Designing a nanobody against TusB

The target is protein TusB from Gammaproteobacteria: MLHIIKTVSALEDAMPLCSEQDDILLIEDAVYAANSQHNAFSHLKNRSVFVLESDAQARGIANRISPSLTIVNYSGFVELTAKQDKSLTWD

The starting binder is a nanobody (VHH): EVQLVESGGGLVQPGGSLTLSCAASGFSSPPYIMAWYRQAPGKKRELVAGIRIDGKTSYMDSVKGRFTISRDNAKNSVYLQMNSLRAEDTAVYYCAAKLRGTLILSWGQGTLVTVSS

Modelled complex:
Amino acid sequence: MLHIIKTVSALEDAMPLCSEQDDILLIEDAVYAANSQHNAFSHLKNRSVFVLESDAQARGIANRISPSLTIVNYSGFVELTAKQDKSLTWD
Amino acid sequence: EVQLVESGGGLVQPGGSLTLSCAASGFSSPPYIMAWYRQAPGKKRELVAGIRIDGKTSYMDSVKGRFTISRDNAKNSVYLQMNSLRAEDTAVYYCAAKLRGTLILSWGQGTLVTVSS
């Protein structure tokens, strides 16, 4: 299952309900959690996490994304949603 | 002792409706998150919908607009209104809940929903 996370507070609520095999995609304001110095980054440890590049660039943090996360463009976002038969969005 | 008891499952025709109920007991405080999961034969258990204590909801995309999760905090109960049911919705549905500050979900025993002509 793909969990699409739009805000940092949504990330905190979502993680207890996600299975270990689920993929996590950070979009919109949730991309701030991709910086390893952010308080919410600890929720992402040992998880399969993707970050939408355009949202990170728009927020000025693209060069601060942890190397443990995978950066995707919009084409990669479409591939994630197509590869995962089921998705759930958190805002 | 924590217990979650699901009810309301059954056999329904495609396009039909069911309401699932789950009563939670034995929690020291109202559950922070309540959720419905489902498991079809040979499939992994998957999150269908979640509801937080403040009423904020999240839904699996394929059920959005068809299913509604709600909760009654006074009764420690969660509900799933399922409309426009499809054969793909056939599964055992499980209620889950957790308290604030824990990572461990408590689970019910499940209720079977069968969508068939």

The site combines a helical stretch of TusB, carrying acidic Asp13 and nonpolar Pro16 and Leu17, with a strand running from Lys86 to Trp90 and followed by Asp91. The starting nanobody meets it with both its CDR loops and its framework. Numbering is sequential along each chain and follows no antibody scheme.

All structures and changes in binding described here are computed predictions, not experimental observations. Each step edits the best design so far, called the incumbent. Edited residues are always the nanobody's, and the residues they touch are TusB's.

Q: Step 1 puts tyrosine in place of Arg52, which forms a salt bridge with Asp13, and glutamine in place of Leu99, which has no lasting contact. Does the bridge matter?

A: The variant comes out about level in the prediction, so the starting design stays. Tyr52 rests against Asp13 and Trp90, and Gln99 remains off the target. Aromatic packing may make up for the lost charge pair.

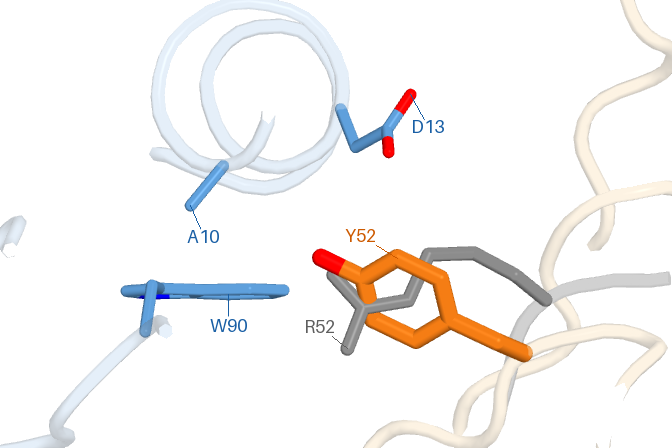
Tyrosine in place of Arg52 near target Asp13 and Trp90, with the old side chain gray, the new one orange and target residues blue. Each close-up shows one of several predicted models, with close polar atoms joined by dashes; some don't hold up in repeat predictions, and the text doesn't count them.

Q: Step 2 tries leucine in place of Ile33, which lies against Leu17, and asparagine in place of Ser58, which lies against Trp90. What follows?

A: The prediction is again roughly a tie, and neither edit is kept. Leu33 touches Pro16 as well as Leu17, and Asn58 still meets Trp90. Both edits probably preserve enough of the old chemistry to change little.

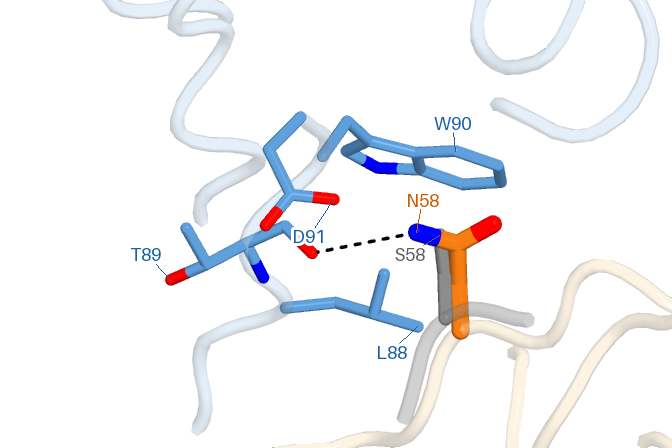
Asparagine in place of Ser58, near target Thr89 and Trp90.

Q: In step 3, what comes of phenylalanine in place of Ile33, beside Leu17, with serine in place of Leu105, which grazes Pro16?

A: This pair comes out far behind in the prediction, with no reliable placement on TusB. A rigid ring may crowd the helix, or serine may remove nonpolar support from CDR3.

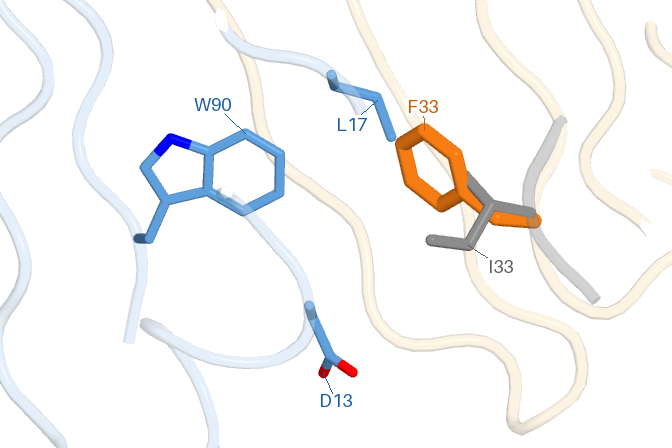
Phenylalanine in place of Ile33, overlaid on the earlier design's pose near target Asp13, Leu17 and Trp90.

Q: Step 4 puts phenylalanine in place of Gly50, tyrosine in place of Arg52 and arginine in place of Lys56, all in CDR2. Gly50 has no stable contact, Arg52 pairs with Asp13, and Lys56 hydrogen-bonds to the backbone of Asp91. How does the trio fare?

A: It comes out ahead in the prediction and becomes the incumbent. Phe50 packs against Leu88 and Trp90, Tyr52 hydrogen-bonds to Asp13, and Arg56 only brushes Asp91. Filling the space beside glycine with a ring plausibly outweighs packing lost by the binder's Ile33 and Ser58, though no edit is tested alone.

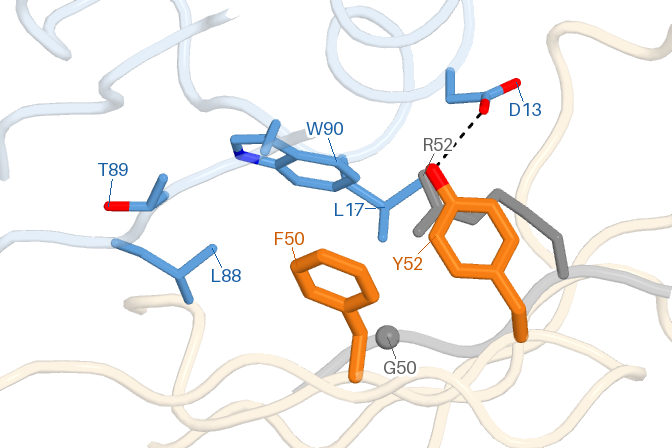
Tyrosine in place of Arg52 and phenylalanine in place of Gly50, near target Asp13, Leu88 and Trp90.

Q: Ser58 now hydrogen-bonds to the backbone of Thr89, while Tyr59 skims Ser87 and Leu88. What if step 5 puts tyrosine in place of Ser58 and glutamine in place of Tyr59?

A: The prediction leaves the variant far behind, without a dependable pose. Tyrosine may be too bulky so close to the strand, or the ring at 59 may support the nanobody's own structure.

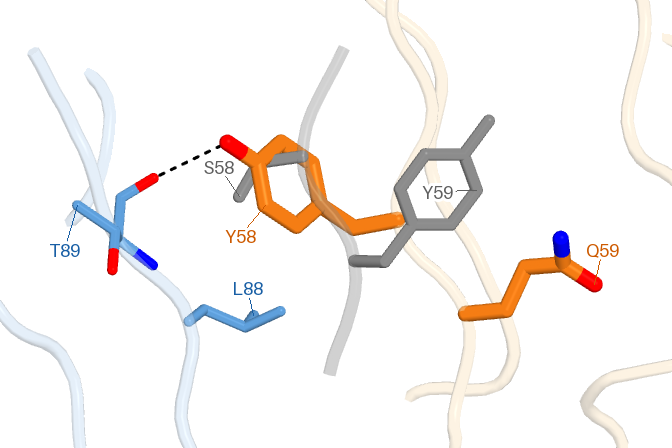
Tyrosine in place of Ser58 and glutamine in place of Tyr59, near target Leu88 and Thr89.

Q: Step 6 sets glycine in place of Lys98, which leans on Pro16, and tyrosine in place of Leu103, which hardly reaches it. How does this CDR3 do?

A: It comes out far behind in the prediction. Tyr103 packs against Pro16 and His43 and hydrogen-bonds to the latter, but Gly98 holds no contact. Losing lysine's long carbon chain, or loosening the loop, may cost more than the new contacts return.

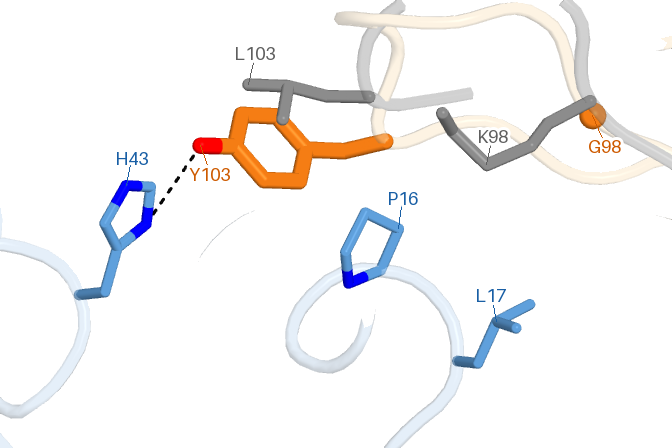
Tyrosine in place of Leu103 and glycine in place of Lys98, near target Pro16 and His43.

Q: Tyr32 and Tyr52 both press on Asp13, the latter with a hydrogen bond. What does step 7 yield with lysine in place of Tyr32 and asparagine in place of Tyr52?

A: In the prediction, it falls far behind. Both new side chains scarcely reach Asp13, and the binder's Phe50 shifts from Leu88 to Leu17. A nearby positive charge apparently does not replace close contact with the aspartate.

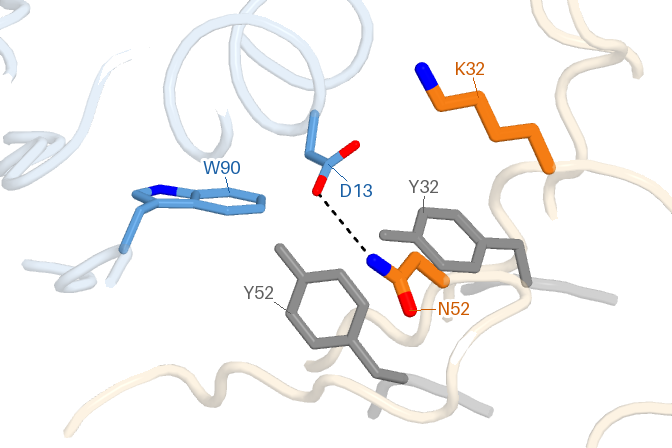
Asparagine in place of Tyr52 and lysine in place of Tyr32, near target Asp13 and Trp90.

Q: Step 8 has asparagine in place of Tyr32, which touches Asp13, and methionine in place of Lys98, which touches Pro16. Where does it land?

A: It comes out behind in the prediction. Met98 covers both Asp13 and Pro16, but Asn32 loses touch, and the binder's Leu47 and Leu105 come away from Leu17. The lost packing may account for the decline.

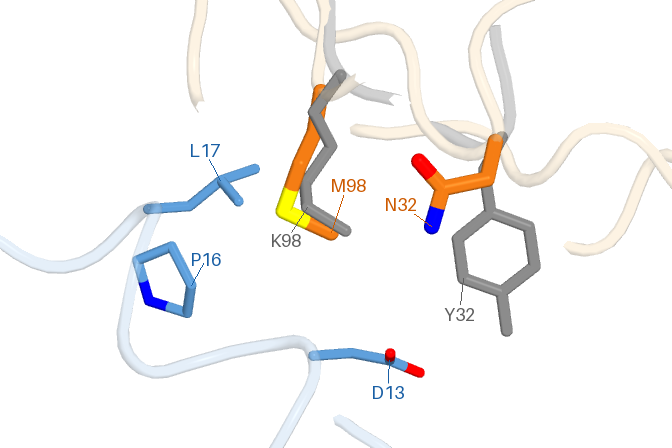
Methionine in place of Lys98 and asparagine in place of Tyr32, near target Asp13, Pro16 and Leu17.

Q: Step 9 puts asparagine in place of Tyr52, hydrogen-bonded to Asp13, and lysine in place of Arg56, which brushes Asp91. What is the result?

A: The pair comes out ahead in the prediction and is carried forward. Asn52 keeps a hydrogen bond to Asp13, Lys56 regains the Asp91 backbone, and the binder's Phe50 trades Leu88 for Asp13 and Leu17. A smaller residue at 52 may let that ring settle against the helix. Step 7 also had Asn52, so its value seems to depend on the accompanying residues.

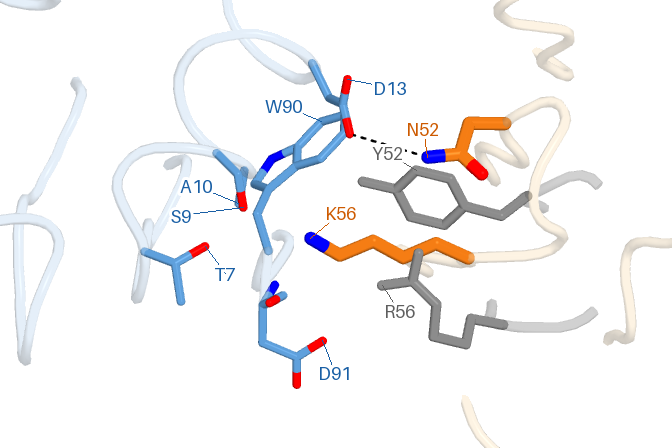
Lysine in place of Arg56 and asparagine in place of Tyr52, near target Asp13, Trp90 and Asp91.

Q: Phe50 now spans Asp13, Leu17 and Trp90, while Ser58 meets Trp90 and the Thr89 backbone. How does step 10 fare with proline in place of Phe50 and lysine in place of Ser58?

A: It comes out far behind in the prediction. Pro50 still touches Leu17 and Trp90, and Lys58 gains a salt bridge to Asp91, but the binder's positions 50 and 52 lose their packing and hydrogen bond with Asp13. Proline probably fills the space poorly and may distort the backbone.

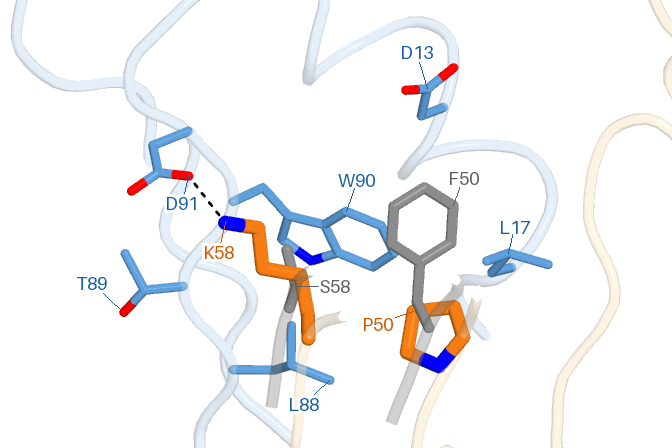
Lysine in place of Ser58 and proline in place of Phe50, near target Leu17, Trp90 and Asp91.

Q: Step 11 tries aspartate in place of Tyr32, hydrogen-bonded to Asp13, and arginine in place of Lys56, bonded to the Asp91 backbone. What happens?

A: The prediction puts it behind the incumbent. Arg56 turns toward Ser9 and Ala10 and forms a salt bridge with Asp13, while Asp32 makes no lasting contact. Losing both old hydrogen bonds, or adding an acid near the target's Asp13, may outweigh that bridge.

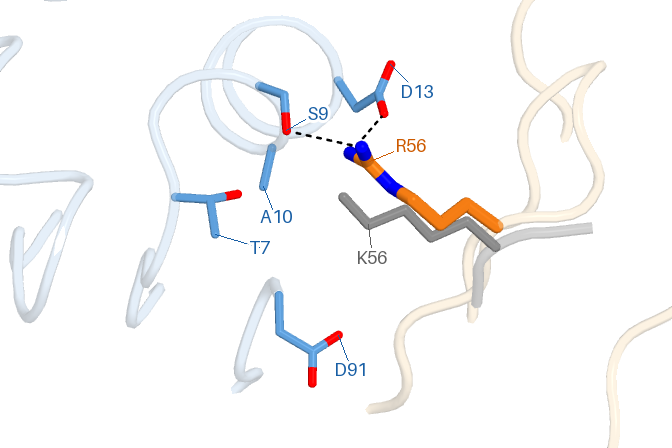
Arginine in place of Lys56, near target Ser9, Ala10, Asp13 and Asp91.

Q: What about step 12, with arginine in place of Asn52, which hydrogen-bonds to Asp13, and serine in place of Ile53, which sits off the target?

A: This variant comes out far behind in the prediction. Arg52 forms a salt bridge with Asp13 and Ser53 stays clear of TusB, so the contacts do not explain the drop.

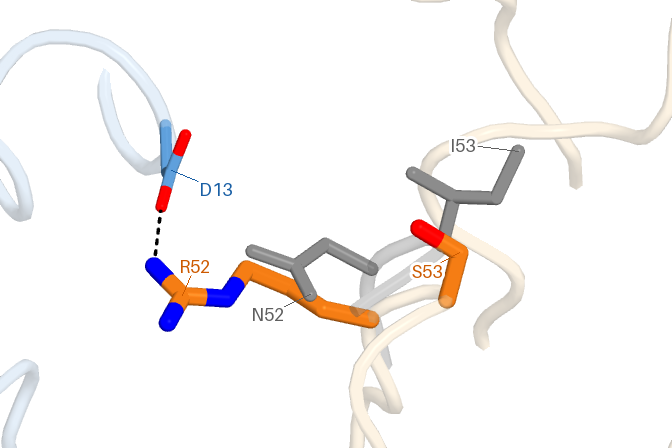
Arginine in place of Asn52 and serine in place of Ile53, with target Asp13.

Q: Step 13 puts aspartate in place of Phe50, amid Asp13, Leu17 and Trp90, and valine in place of Ser58, beside Thr89 and Trp90. How does it compare?

A: It comes out far behind in the prediction, and no trustworthy pose emerges. An acid probably suits neither the nonpolar patch nor the target's Asp13, and valine has no hydroxyl to offer the strand.

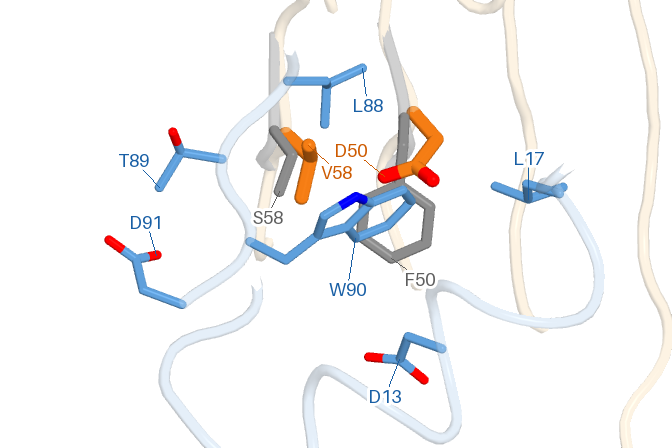
Aspartate in place of Phe50 and valine in place of Ser58, overlaid on the earlier design's pose near target Asp13, Leu17 and Trp90.

Q: Step 14 combines asparagine in place of Tyr32, glutamate in place of Ile33 and tyrosine in place of Lys98. Tyr32 bonds to Asp13, Ile33 touches Asp13 and Leu17, and Lys98 rests on Pro16. What is the effect?

A: The design trails far behind in the prediction, with its placement uncertain. Adding a negative charge while removing a positive one is likely unfavorable opposite Asp13.

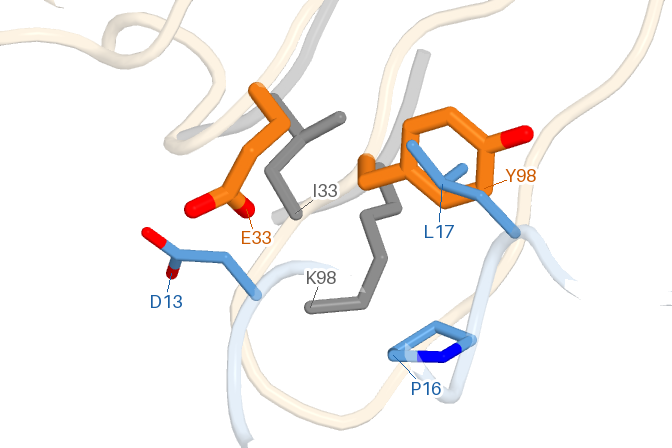
Glutamate in place of Ile33 and tyrosine in place of Lys98, overlaid on the earlier design's pose near target Asp13, Pro16 and Leu17.

Q: Step 15 brings histidine in place of Tyr32, arginine in place of Lys56 and serine in place of Thr57. The first two old residues bond to Asp13 and Asp91 respectively, and the third has no regular partner. How do these look-alike side chains do?

A: They come out far behind in the prediction. None keeps a contact, and the binder's Asn52 loses its hydrogen bond to Asp13. These polar links seem to need precise geometry as well as similar chemistry.

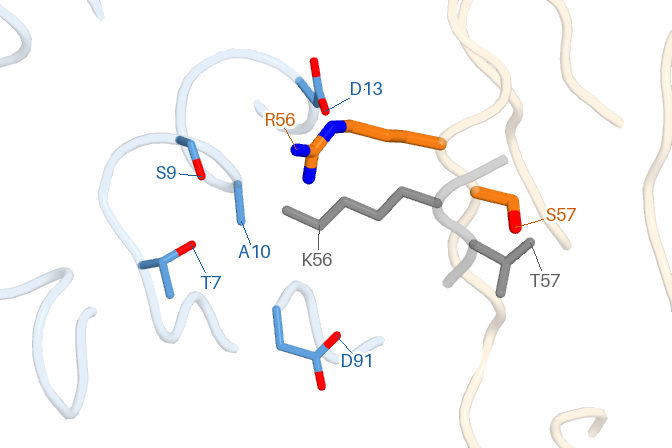
Arginine in place of Lys56 and serine in place of Thr57, with target Asp13 and Asp91.

Q: Step 16 puts tyrosine in place of Ile33, tryptophan in place of Phe50 and histidine in place of Asn52. All three old residues meet Asp13, Ile33 and Phe50 share Leu17, and Phe50 also reaches Trp90. What results?

A: The variant ends far behind in the prediction, lacking a credible pose. Three enlarged side chains may be competing for the same space.

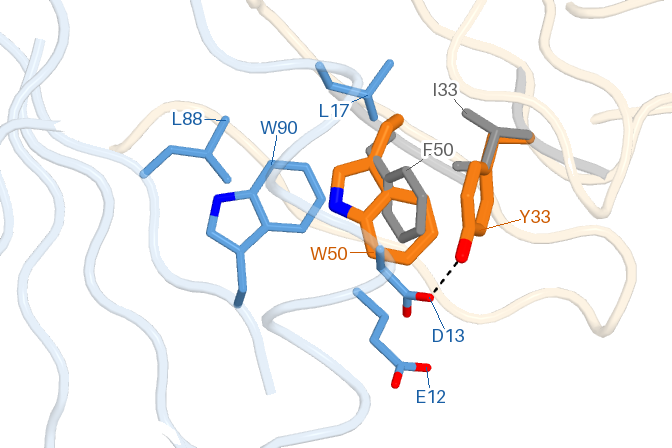
Tryptophan in place of Phe50 and tyrosine in place of Ile33, near target Asp13, Leu17 and Trp90.

Q: Step 17 tries tryptophan in place of Ile33, against Asp13 and Leu17, and proline in place of Leu103, now without a stable contact. Where does it land?

A: It comes out ahead in the prediction and takes over as incumbent. Trp33 packs against Asp13 and Pro16 and hydrogen-bonds to Asp13, while Pro103 stays off the target. The binder's Lys56 leaves the Asp91 backbone for a salt bridge with Asp13, and its Tyr32 gives up a hydrogen bond there. Tryptophan's broad face and ring NH plausibly suit this partly acidic, partly nonpolar surface, though proline may also help by stiffening CDR3.

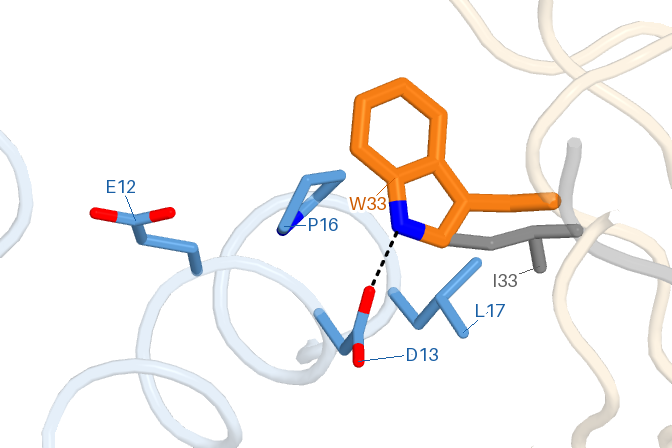
Tryptophan in place of Ile33, near target Asp13, Pro16 and Leu17.

Q: Step 18 sets serine in place of Lys56, now paired with Asp13, and asparagine in place of Ser58, against Trp90. What follows?

A: The pair comes out far behind in the prediction, with no settled pose. Asn58 is tolerated in step 2, so the lost salt bridge is the likelier cause, although the surroundings have since changed.

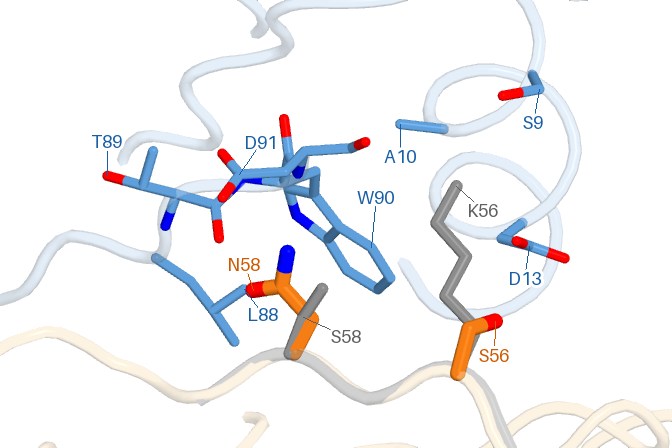
Serine in place of Lys56 and asparagine in place of Ser58, overlaid on the earlier design's pose near target Asp13, Trp90 and Asp91.

The best design is that of step 17, which comes out far ahead of the start in the prediction and has a confidently modelled interface. It differs from the start by Trp33, Phe50, Asn52 and Pro103: EVQLVESGGGLVQPGGSLTLSCAASGFSSPPYWMAWYRQAPGKKRELVAFINIDGKTSYMDSVKGRFTISRDNAKNSVYLQMNSLRAEDTAVYYCAAKLRGTPILSWGQGTLVTVSS

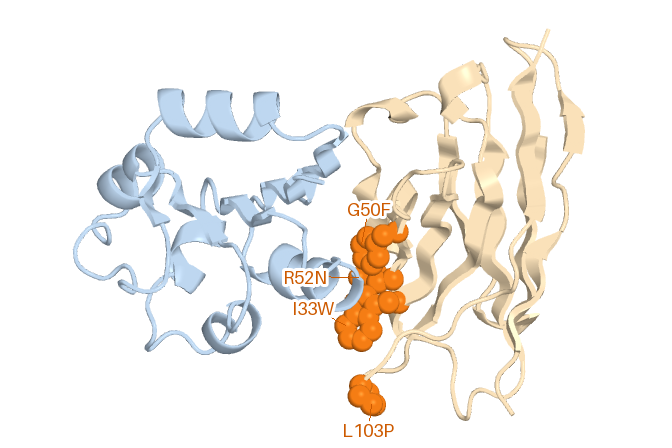
The final complex, with TusB pale blue, the nanobody pale orange and side chains that differ from the start as orange spheres.

The predictions favor a binder that surrounds TusB's Asp13 with polar partners and covers the nonpolar surface next to it. On the nanobody, that means tryptophan at 33 for both packing and a hydrogen bond, a compact donor at 52 and lysine at 56. Phenylalanine at 50 links the target's Leu17 and Trp90, a small serine at 58 fits beside Trp90, and the long Lys98 rests on Pro16. The framework holds the target's strand: Glu46 pairs with Lys86, Leu47 covers Leu88 and Trp90, Met60 lies against Met1 and Lys86, and Asp61 hydrogen-bonds to Ser87 and Thr89.

The predictions disfavor variants with acids at binder positions 32, 33 or 50, large residues at 58, very short ones at 56 or 98, or several enlarged neighbors at once. Every variant that replaces the binder's Tyr32 also falls behind. Because the edits come in groups, these preferences are inferences, and a new salt bridge or hydrogen bond is best weighed against whatever is lost in making it.